Mutating a nanobody against a lipocalin-like protein

The target was a lipocalin-like domain-containing protein from Pseudomonadota.

Target sequence: MVSSPWVGRWQGPEGTYLEITGGPGTYSVTVQNLDGPRSFNAKAGTDTLVFERDGVLETIHAGSGPETGMKWLADKRDCLIVKTGEGYCRD

Starting nanobody: QVQLQESGGGLVQPGGSLRLSCAASGSTIIFFVMGWYRQAPGKQRELVAAIFSDGSPIYADSVKGRFTISRDNAKNTVYLQMNSLKPEDTAVYYCTAYDDRALTFYWGQGTQVTVSS

Predicted structure:
């Protein structure tokens, strides 16, 4: 079950970030990527957050920096991952 | 491993209705995010509707107010009630299940919906 420890800001490379507010159960997720900040309503699953983006369901799960597939995050340990190449870390 | 079997597709006139069903086997769906995608010829697959384990639905803008997703966990089945159908709804409709414990999407084989005079 996703819990409140994910709330707050998670840093990606080159000024990107993921910010999670709200809860429990229903969260606001803000993603700052190439297209500027975009916000989504997300629902907690057992081990993920799920939101709709551009006609598909996207998921966020916890993992390590190497699991992001991003060299800039390879030394991080505490990360949230949307997909390979889209990850955000706190450490 | 989850298997998904869609039914209820067919040919319908504009303004008509269809009800799609998706029977799941191999696992209970009670923890899954269940959904329907569709794909028209020459287009990318797109989300139509999803329903979370708590019964909360989401819909694509193009179907809001016309389509209703529901789940019956006791029958291990998900439904899509499609009303006020338009030619633009013509597509293959796929049932999906997302198991977020395994980070895995499962897909059905699809059922054809054709809206035509």
């Amino acid at each position: 079950m996703v819990s409140s420890p994910w709330v707050g800001r998670w840093q990606g490379p080159e000024g990107t970030y993921l910010e999670i507010t709200g809860g429990p159960g229903t969260y606001s997720v803000t993603v700052q990527n190439l297209d500027g900040p975009r916000s989504f309503n997300a629902k907690a699953g057992t081990d993920t957050l799920v939101f709709e983006r551009d006609g598909v369901l996207e998921t966020i799960h916890a993992g390590s920096g190497p699991e992001t597939g991003m060299k800039w995050l390879a030394d991080k340990r505490d990360c949230l991952i949307v997909k390979t190449g889209e990850g955000y870390c706190r450490d | 491993q989850v298997q998904l079997q869609e039914s209820g597709g067919g040919l319908v006139q504009p303004g008509g209705s269809l009800r799609l069903s998706c029977a799941a086997s191999g696992s209970t769906i009670i923890f899954f995010v269940m959904g329907w995608y569709r794909q028209a010829p020459g287009k990318q697959r797109e989300l139509v509707a999803a329903i979370f384990s708590d019964g909360s639905p989401i819909y694509a803008d193009s179907v809001k107010g016309r389509f209703t997703i529901s789940r019956d966990n006791a029958k291990n089945t998900v439904y899509l009630q499609m009303n006020s159908l338009k030619p633009e709804d013509t597509a293959v409709y796929y049932c999906t299940a997302y198991d977020d414990r395994a980070l895995t999407f499962y897909w059905g084989q699809g059922t054809q919906v054709t809206v035509s005079s």

All structures and binding effects here, however plausible, were predicted rather than measured.

The first mutant changed alanine 50 to tyrosine and phenylalanine 52 to leucine in the binder's CDR2. Ala50 had rested against target Leu57, and Phe52 against target Lys43 and Val50. For predicted binding, the pair was very harmful. No reliable complex emerged, but tyrosine may have crowded a small space, or leucine covered less surface than the ring.

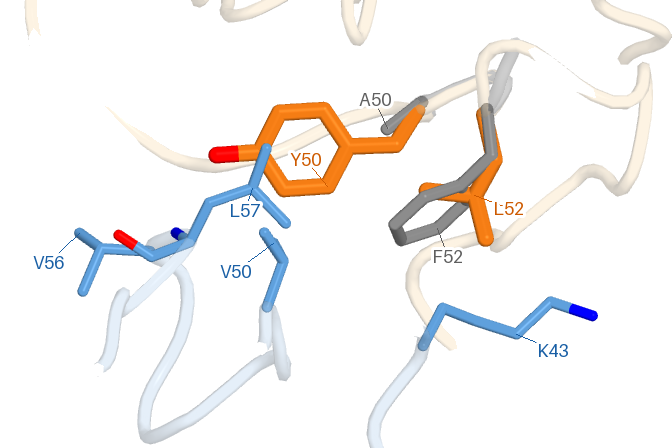
Alanine 50 to tyrosine and phenylalanine 52 to leucine are overlaid on the parent's pose, with old side chains gray, new ones orange, and target Lys43, Val50, Val56 and Leu57 blue. Dashes in these pictures mark polar contacts in a single prediction; the text counts only contacts that most of the models share.

Next came aspartate 54 to glutamate and serine 56 to phenylalanine. Both CDR2 residues had held target Lys43, through a salt bridge and a hydrogen bond respectively. This mutant was predicted to bind far less avidly than the parent. Its placement was uncertain, though a longer acid and a bulky ring plausibly spoiled the polar setting around the lysine.

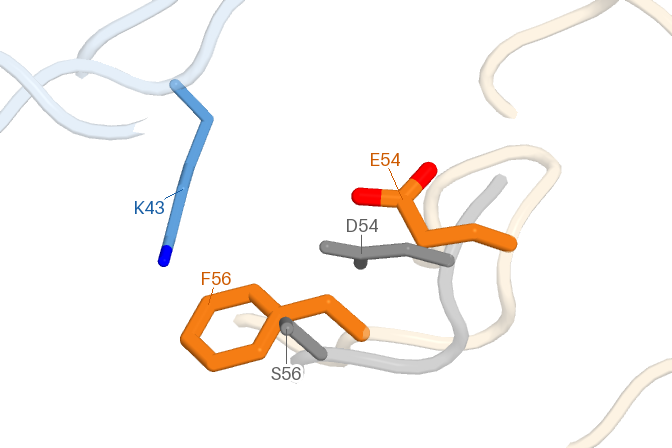
Aspartate 54 to glutamate and serine 56 to phenylalanine are shown beside target Lys43.

Isoleucine 58 to asparagine altered a CDR2 residue that only grazed target Glu52 and Leu57. It yielded a much looser binder in the prediction, with no dependable binding mode. Such light contacts did not explain so large a loss; perhaps isoleucine supported the binder's local structure.

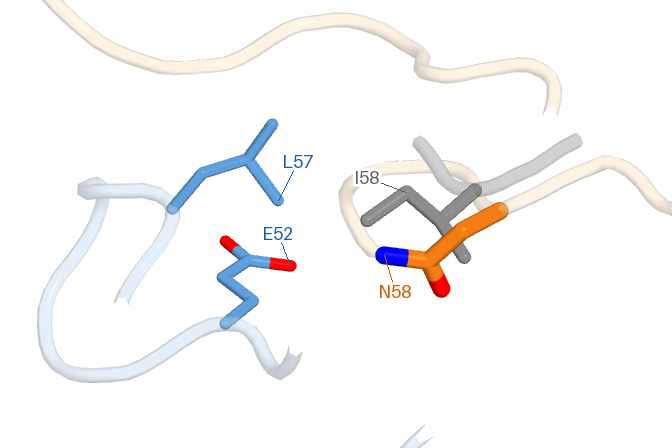
Isoleucine 58 to asparagine is shown with target Glu52 and Leu57.

Phenylalanine 52 to methionine was combined with two CDR3 mutations, aspartate 100 to asparagine and leucine 103 to phenylalanine. Phe52 had covered target Lys43 and Val50, and Leu103 had touched target His61. Asp100 had nestled against the target's Gly45 to Thr48 loop, hydrogen bonding to its backbone and the Thr48 side chain. The combination seemed to hurt modelled binding badly. No convincing complex formed, and no single mutation could be blamed.

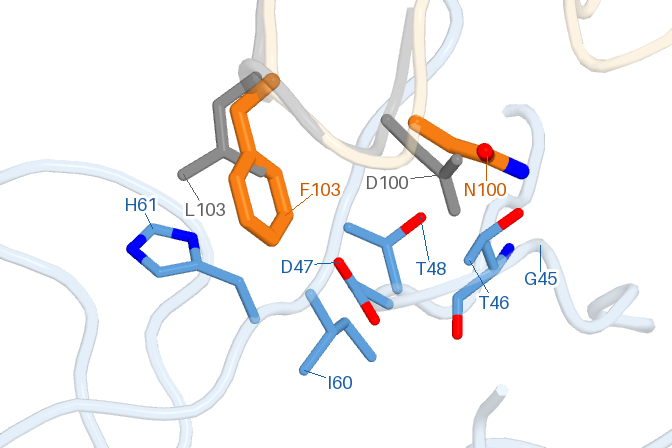
Aspartate 100 to asparagine and leucine 103 to phenylalanine are overlaid on the parent's pose near target Gly45 to Thr48 and His61.

Another CDR3 mutant paired tyrosine 98 to methionine with aspartate 100 to glutamate. Tyr98 had lain on target Val50 and Thr59, while Asp100 held the Thr46 loop. The computed effect was strongly unfavorable, leaving the geometry unresolved. Losing the flat ring or pushing the carboxylate outward could each have been responsible.

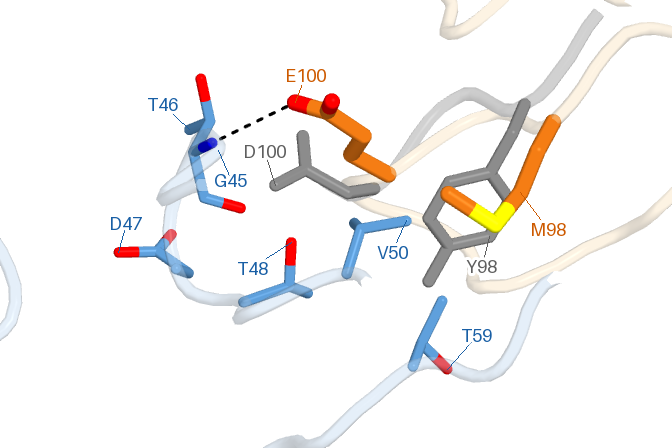
Tyrosine 98 to methionine and aspartate 100 to glutamate appear with target Gly45 to Thr48, Val50 and Thr59.

Valine 33 to leucine in CDR1 came with arginine 101 to lysine and leucine 103 to arginine in CDR3. On the target, Val33 had brushed Leu57, Arg101 had touched Thr46, and Leu103 had met His61. For predicted binding, the set was beneficial, and it became the parent. Leu33 reached target Val50 and Lys101 kept the Thr46 contact, although binder Ala50 left Leu57. Arg103 lay against target Thr48 and His61 and formed a salt bridge with Glu67. Its length and charge probably suited that polar patch, but its contribution was not isolated.

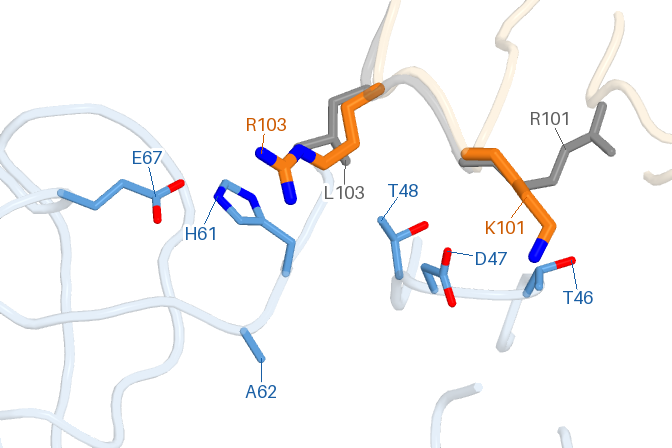
Leucine 103 to arginine and arginine 101 to lysine appear with target Thr46, Thr48, His61 and Glu67.

Tyrosine 98 to phenylalanine was then tried alone, removing the hydroxyl from a ring that touched target Thr59 in this parent. The mutant was expected to bind about as well as the parent and was not kept. Phe98 contacted target Thr48 and Thr59, suggesting that the ring sufficed in this setting.

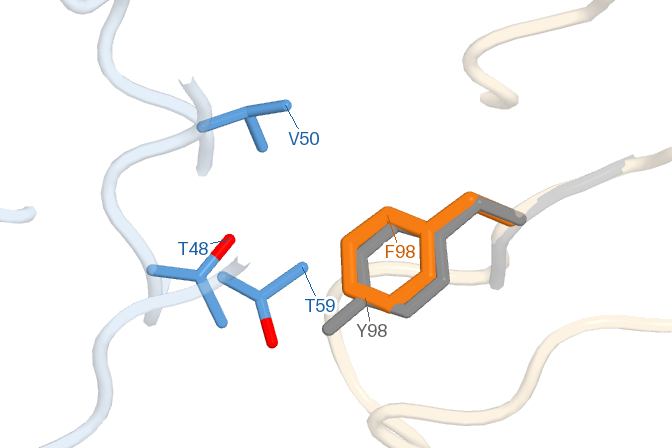
Tyrosine 98 to phenylalanine is shown with target Thr48, Val50 and Thr59.

Tyrosine 98 to serine and arginine 103 to leucine replaced the ring on target Thr59 and the side chain reaching target Thr48, His61 and Glu67. Together they yielded a far weaker predicted binder. It could not be placed reliably, possibly because aromatic packing and a charge pair disappeared at once.

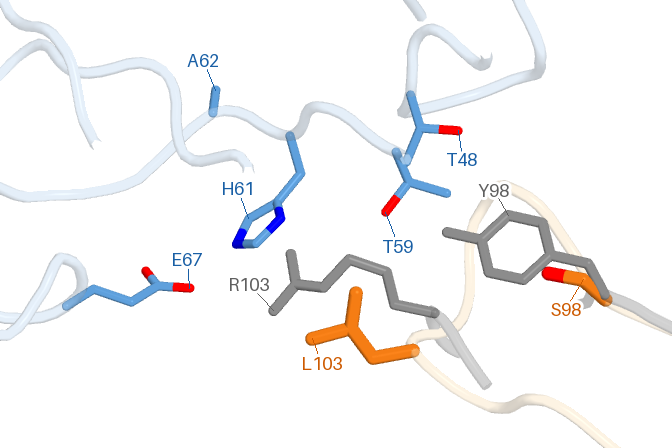
Tyrosine 98 to serine and arginine 103 to leucine are overlaid on the parent's pose near target Thr48, Thr59, His61 and Glu67.

The next mutant carried serine 56 to aspartate, aspartate 100 to leucine and lysine 101 to aspartate. Ser56 had touched target Lys43, Asp100 had bonded to the target's Thr46 loop, and Lys101 had leaned on Thr46 itself. These changes appeared to damage computed binding severely, and no trustworthy complex resulted. Leucine's side chain cannot hydrogen bond, and an acid at 101 may have been repelled by target Asp47.

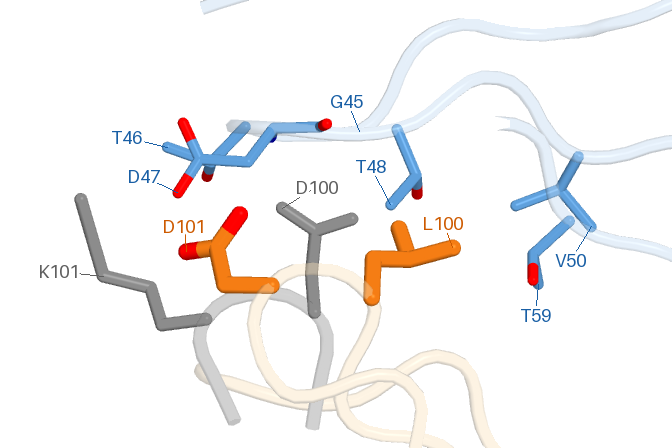
Aspartate 100 to leucine and lysine 101 to aspartate are overlaid on the parent's pose beside target Gly45 to Thr48.

Leucine 33 to valine, a reversion, was then paired with serine 56 to aspartate. The old residues had contacted target Val50 and Lys43 respectively. The predicted effect was favorable, making this the new parent. Asp56 joined binder Asp54 in a salt bridge to Lys43, while Val33 again only skimmed target Leu57. Binder Ala50 regained Leu57, framework Leu47 packed against target Gly55, and Tyr98 gained a hydrogen bond to target Thr48. The second acid on the lysine was a likely contributor, though the smaller valine may also have improved the seating.

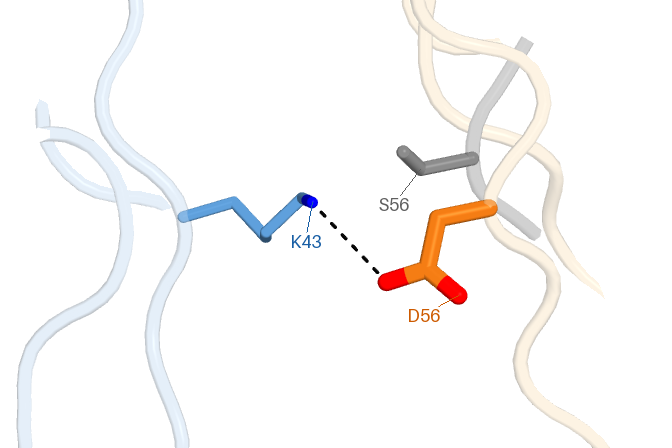
Serine 56 to aspartate is shown beside target Lys43.

Proline 57 to threonine, tyrosine 98 to phenylalanine and lysine 101 to arginine followed. Binder Pro57, in CDR2, had made no lasting target contact. Tyr98 had bonded to target Thr48 while covering Val50 and Thr59, and Lys101 had touched target Thr46. For modelled binding, the trio was harmful. Thr57 stayed off the target, Arg101 kept Thr46, and Phe98 retained the packing without the hydrogen bond. That lost bond, or the loss of proline's rigidity, might have explained the drop.

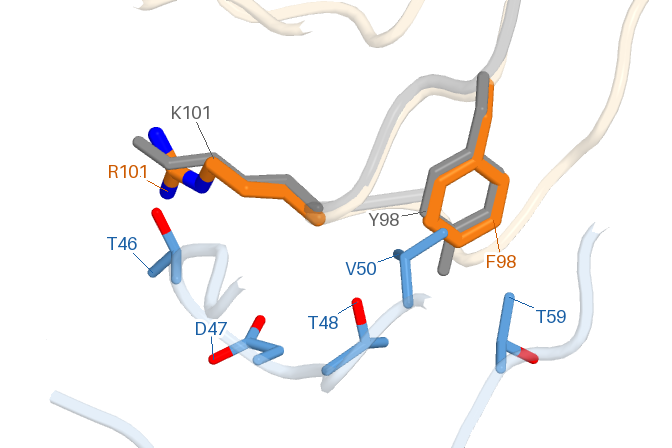
Tyrosine 98 to phenylalanine and lysine 101 to arginine appear with target Thr46, Thr48, Val50 and Thr59.

Tyrosine 98 to phenylalanine was also combined with serine 53 to aspartate in CDR2 and threonine 104 to valine in CDR3. Of the old residues, only Tyr98 had steadily touched the target. This mutant was predicted to bind much less avidly than the parent. Phe98 stayed on target Val50 and Thr59, and the other two found no partners. Binder Leu47 and Ala50 lost their packing on target Gly55 and Leu57, hinting at a shifted fit that a renewed salt bridge from Arg103 to target Glu67 did not offset.

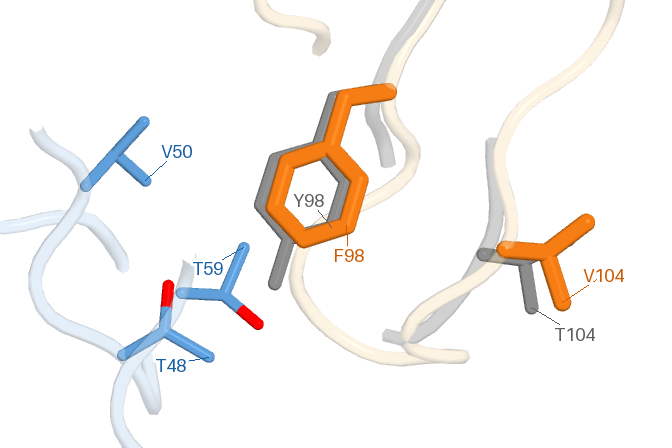
Tyrosine 98 to phenylalanine and threonine 104 to valine are shown with target Thr48, Val50 and Thr59.

A related mutant combined proline 57 to threonine, tyrosine 98 to phenylalanine and threonine 104 to valine. Again only Tyr98 had held the target, at Thr48, Val50 and Thr59. The result was a far looser predicted binder. Phe98 touched all three, but binder Leu47 and Ala50 lost the same packing as before. Thr57 and Val104 made no steady contact, so any effect of theirs was presumably indirect.

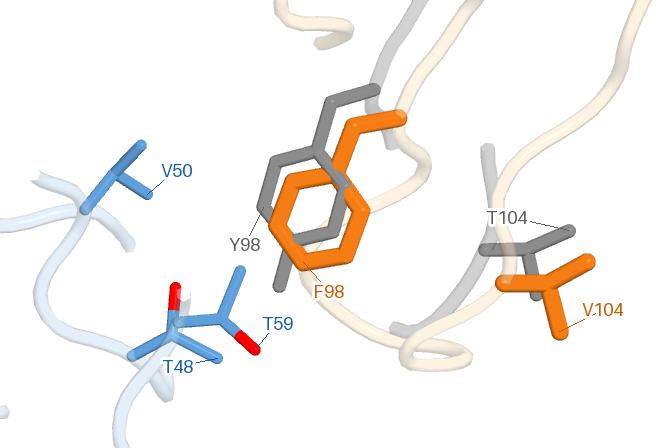
Target Thr48, Val50 and Thr59 are drawn with the tyrosine 98 to phenylalanine and threonine 104 to valine mutations.

Proline 57 to threonine and tyrosine 98 to phenylalanine were then tested as a pair, replacing the noncontacting proline and the hydrogen bond partner of target Thr48. They seemed to hurt predicted binding. Phe98 again packed against target Thr48, Val50 and Thr59 without that bond. The loss was milder than with Val104 added, which implicated the valine in that background, perhaps through a change in CDR3 shape.

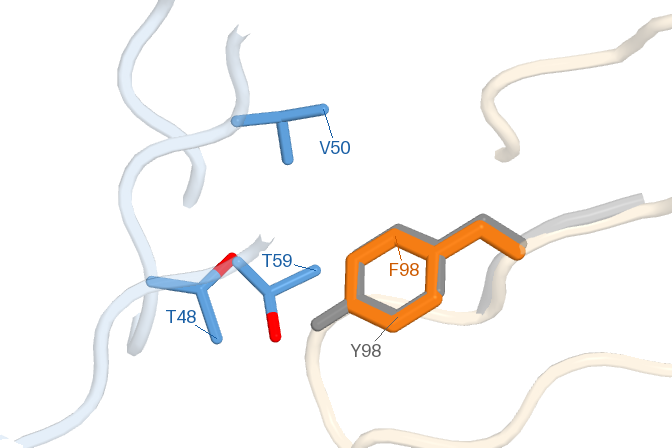
Tyrosine 98 to phenylalanine appears beside target Thr48, Val50 and Thr59.

Aspartate 100 to glutamate, on its own, lengthened the residue bonded to the backbone of target Thr46, Asp47 and Thr48. The computed effect was highly unfavorable, with no credible bound arrangement. Since the charge was unchanged, the loop probably required aspartate's shorter reach.

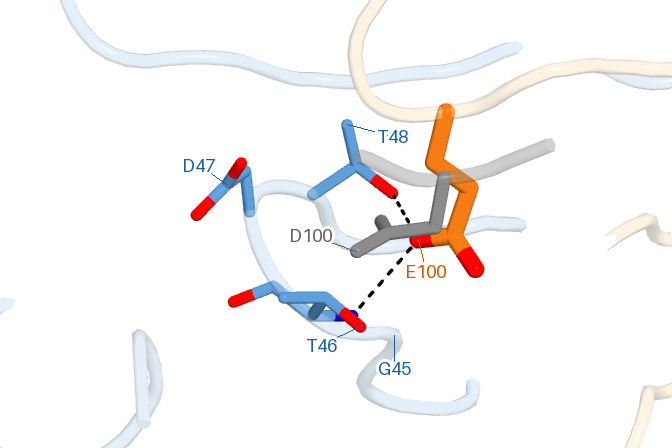
Aspartate 100 to glutamate is shown against target Gly45 to Thr48.

Isoleucine 29 to serine changed a CDR1 residue with no persistent target contact. For predicted binding, it was beneficial, and it was kept. Ser29 also stayed clear, but nearby binder Phe32 gained contacts with target Lys43, Ala44 and Gly45. Meanwhile Tyr98 lost its hydrogen bond to target Thr48, and binder Asp56 and Asp100 gave up some packing. The small polar residue may have let CDR1 rearrange and lay its aromatic ring on the target.

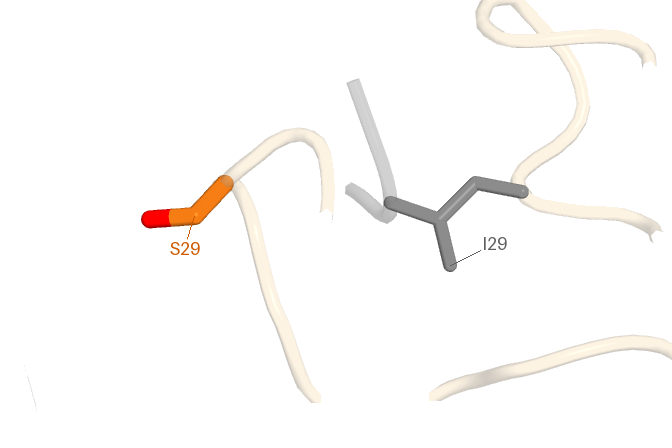
Isoleucine 29 to serine is shown with the parent overlaid on the new pose and no target residue close enough to draw.

That mutant was the best overall and was predicted to bind far better than the starting nanobody. It carried isoleucine 29 to serine, serine 56 to aspartate, arginine 101 to lysine and leucine 103 to arginine.

Final sequence: QVQLQESGGGLVQPGGSLRLSCAASGSTSIFFVMGWYRQAPGKQRELVAAIFSDGDPIYADSVKGRFTISRDNAKNTVYLQMNSLKPEDTAVYYCTAYDDKARTFYWGQGTQVTVSS

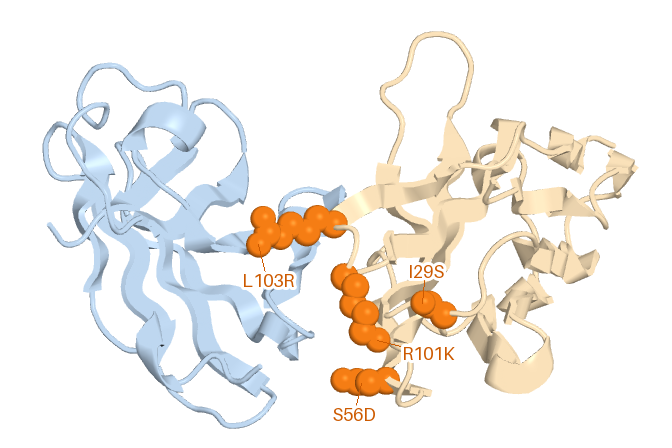
The whole final complex is shown with the target pale blue, the binder pale orange and the side chains that differ from the start as orange spheres.

Overall, the predictions favored a binder that covered the target's strands with aromatic and hydrophobic residues: Phe32, Phe52 and Tyr98 around target Val50, and Leu47, a small Ala50 and Phe105 around target Leu57. Framework Tyr37 and Leu47 added hydrogen bonds to the target backbone. Around this patch, they favored aspartates at binder positions 54 and 56 for target Lys43, aspartate at 100 and lysine at 101 for the Thr46 loop, and arginine at 103 against Thr48 and His61, although its salt bridge to Glu67 did not persist. Away from the contacts, serine was preferred to isoleucine at binder position 29.

The clearest things to avoid in the binder were glutamate at 100 and asparagine at 58, each predicted to be very damaging alone. Nonaromatic residues at 98, replacements for Phe52 or Pro57, and valine at 104 also fared poorly, though they were tested only alongside other mutations.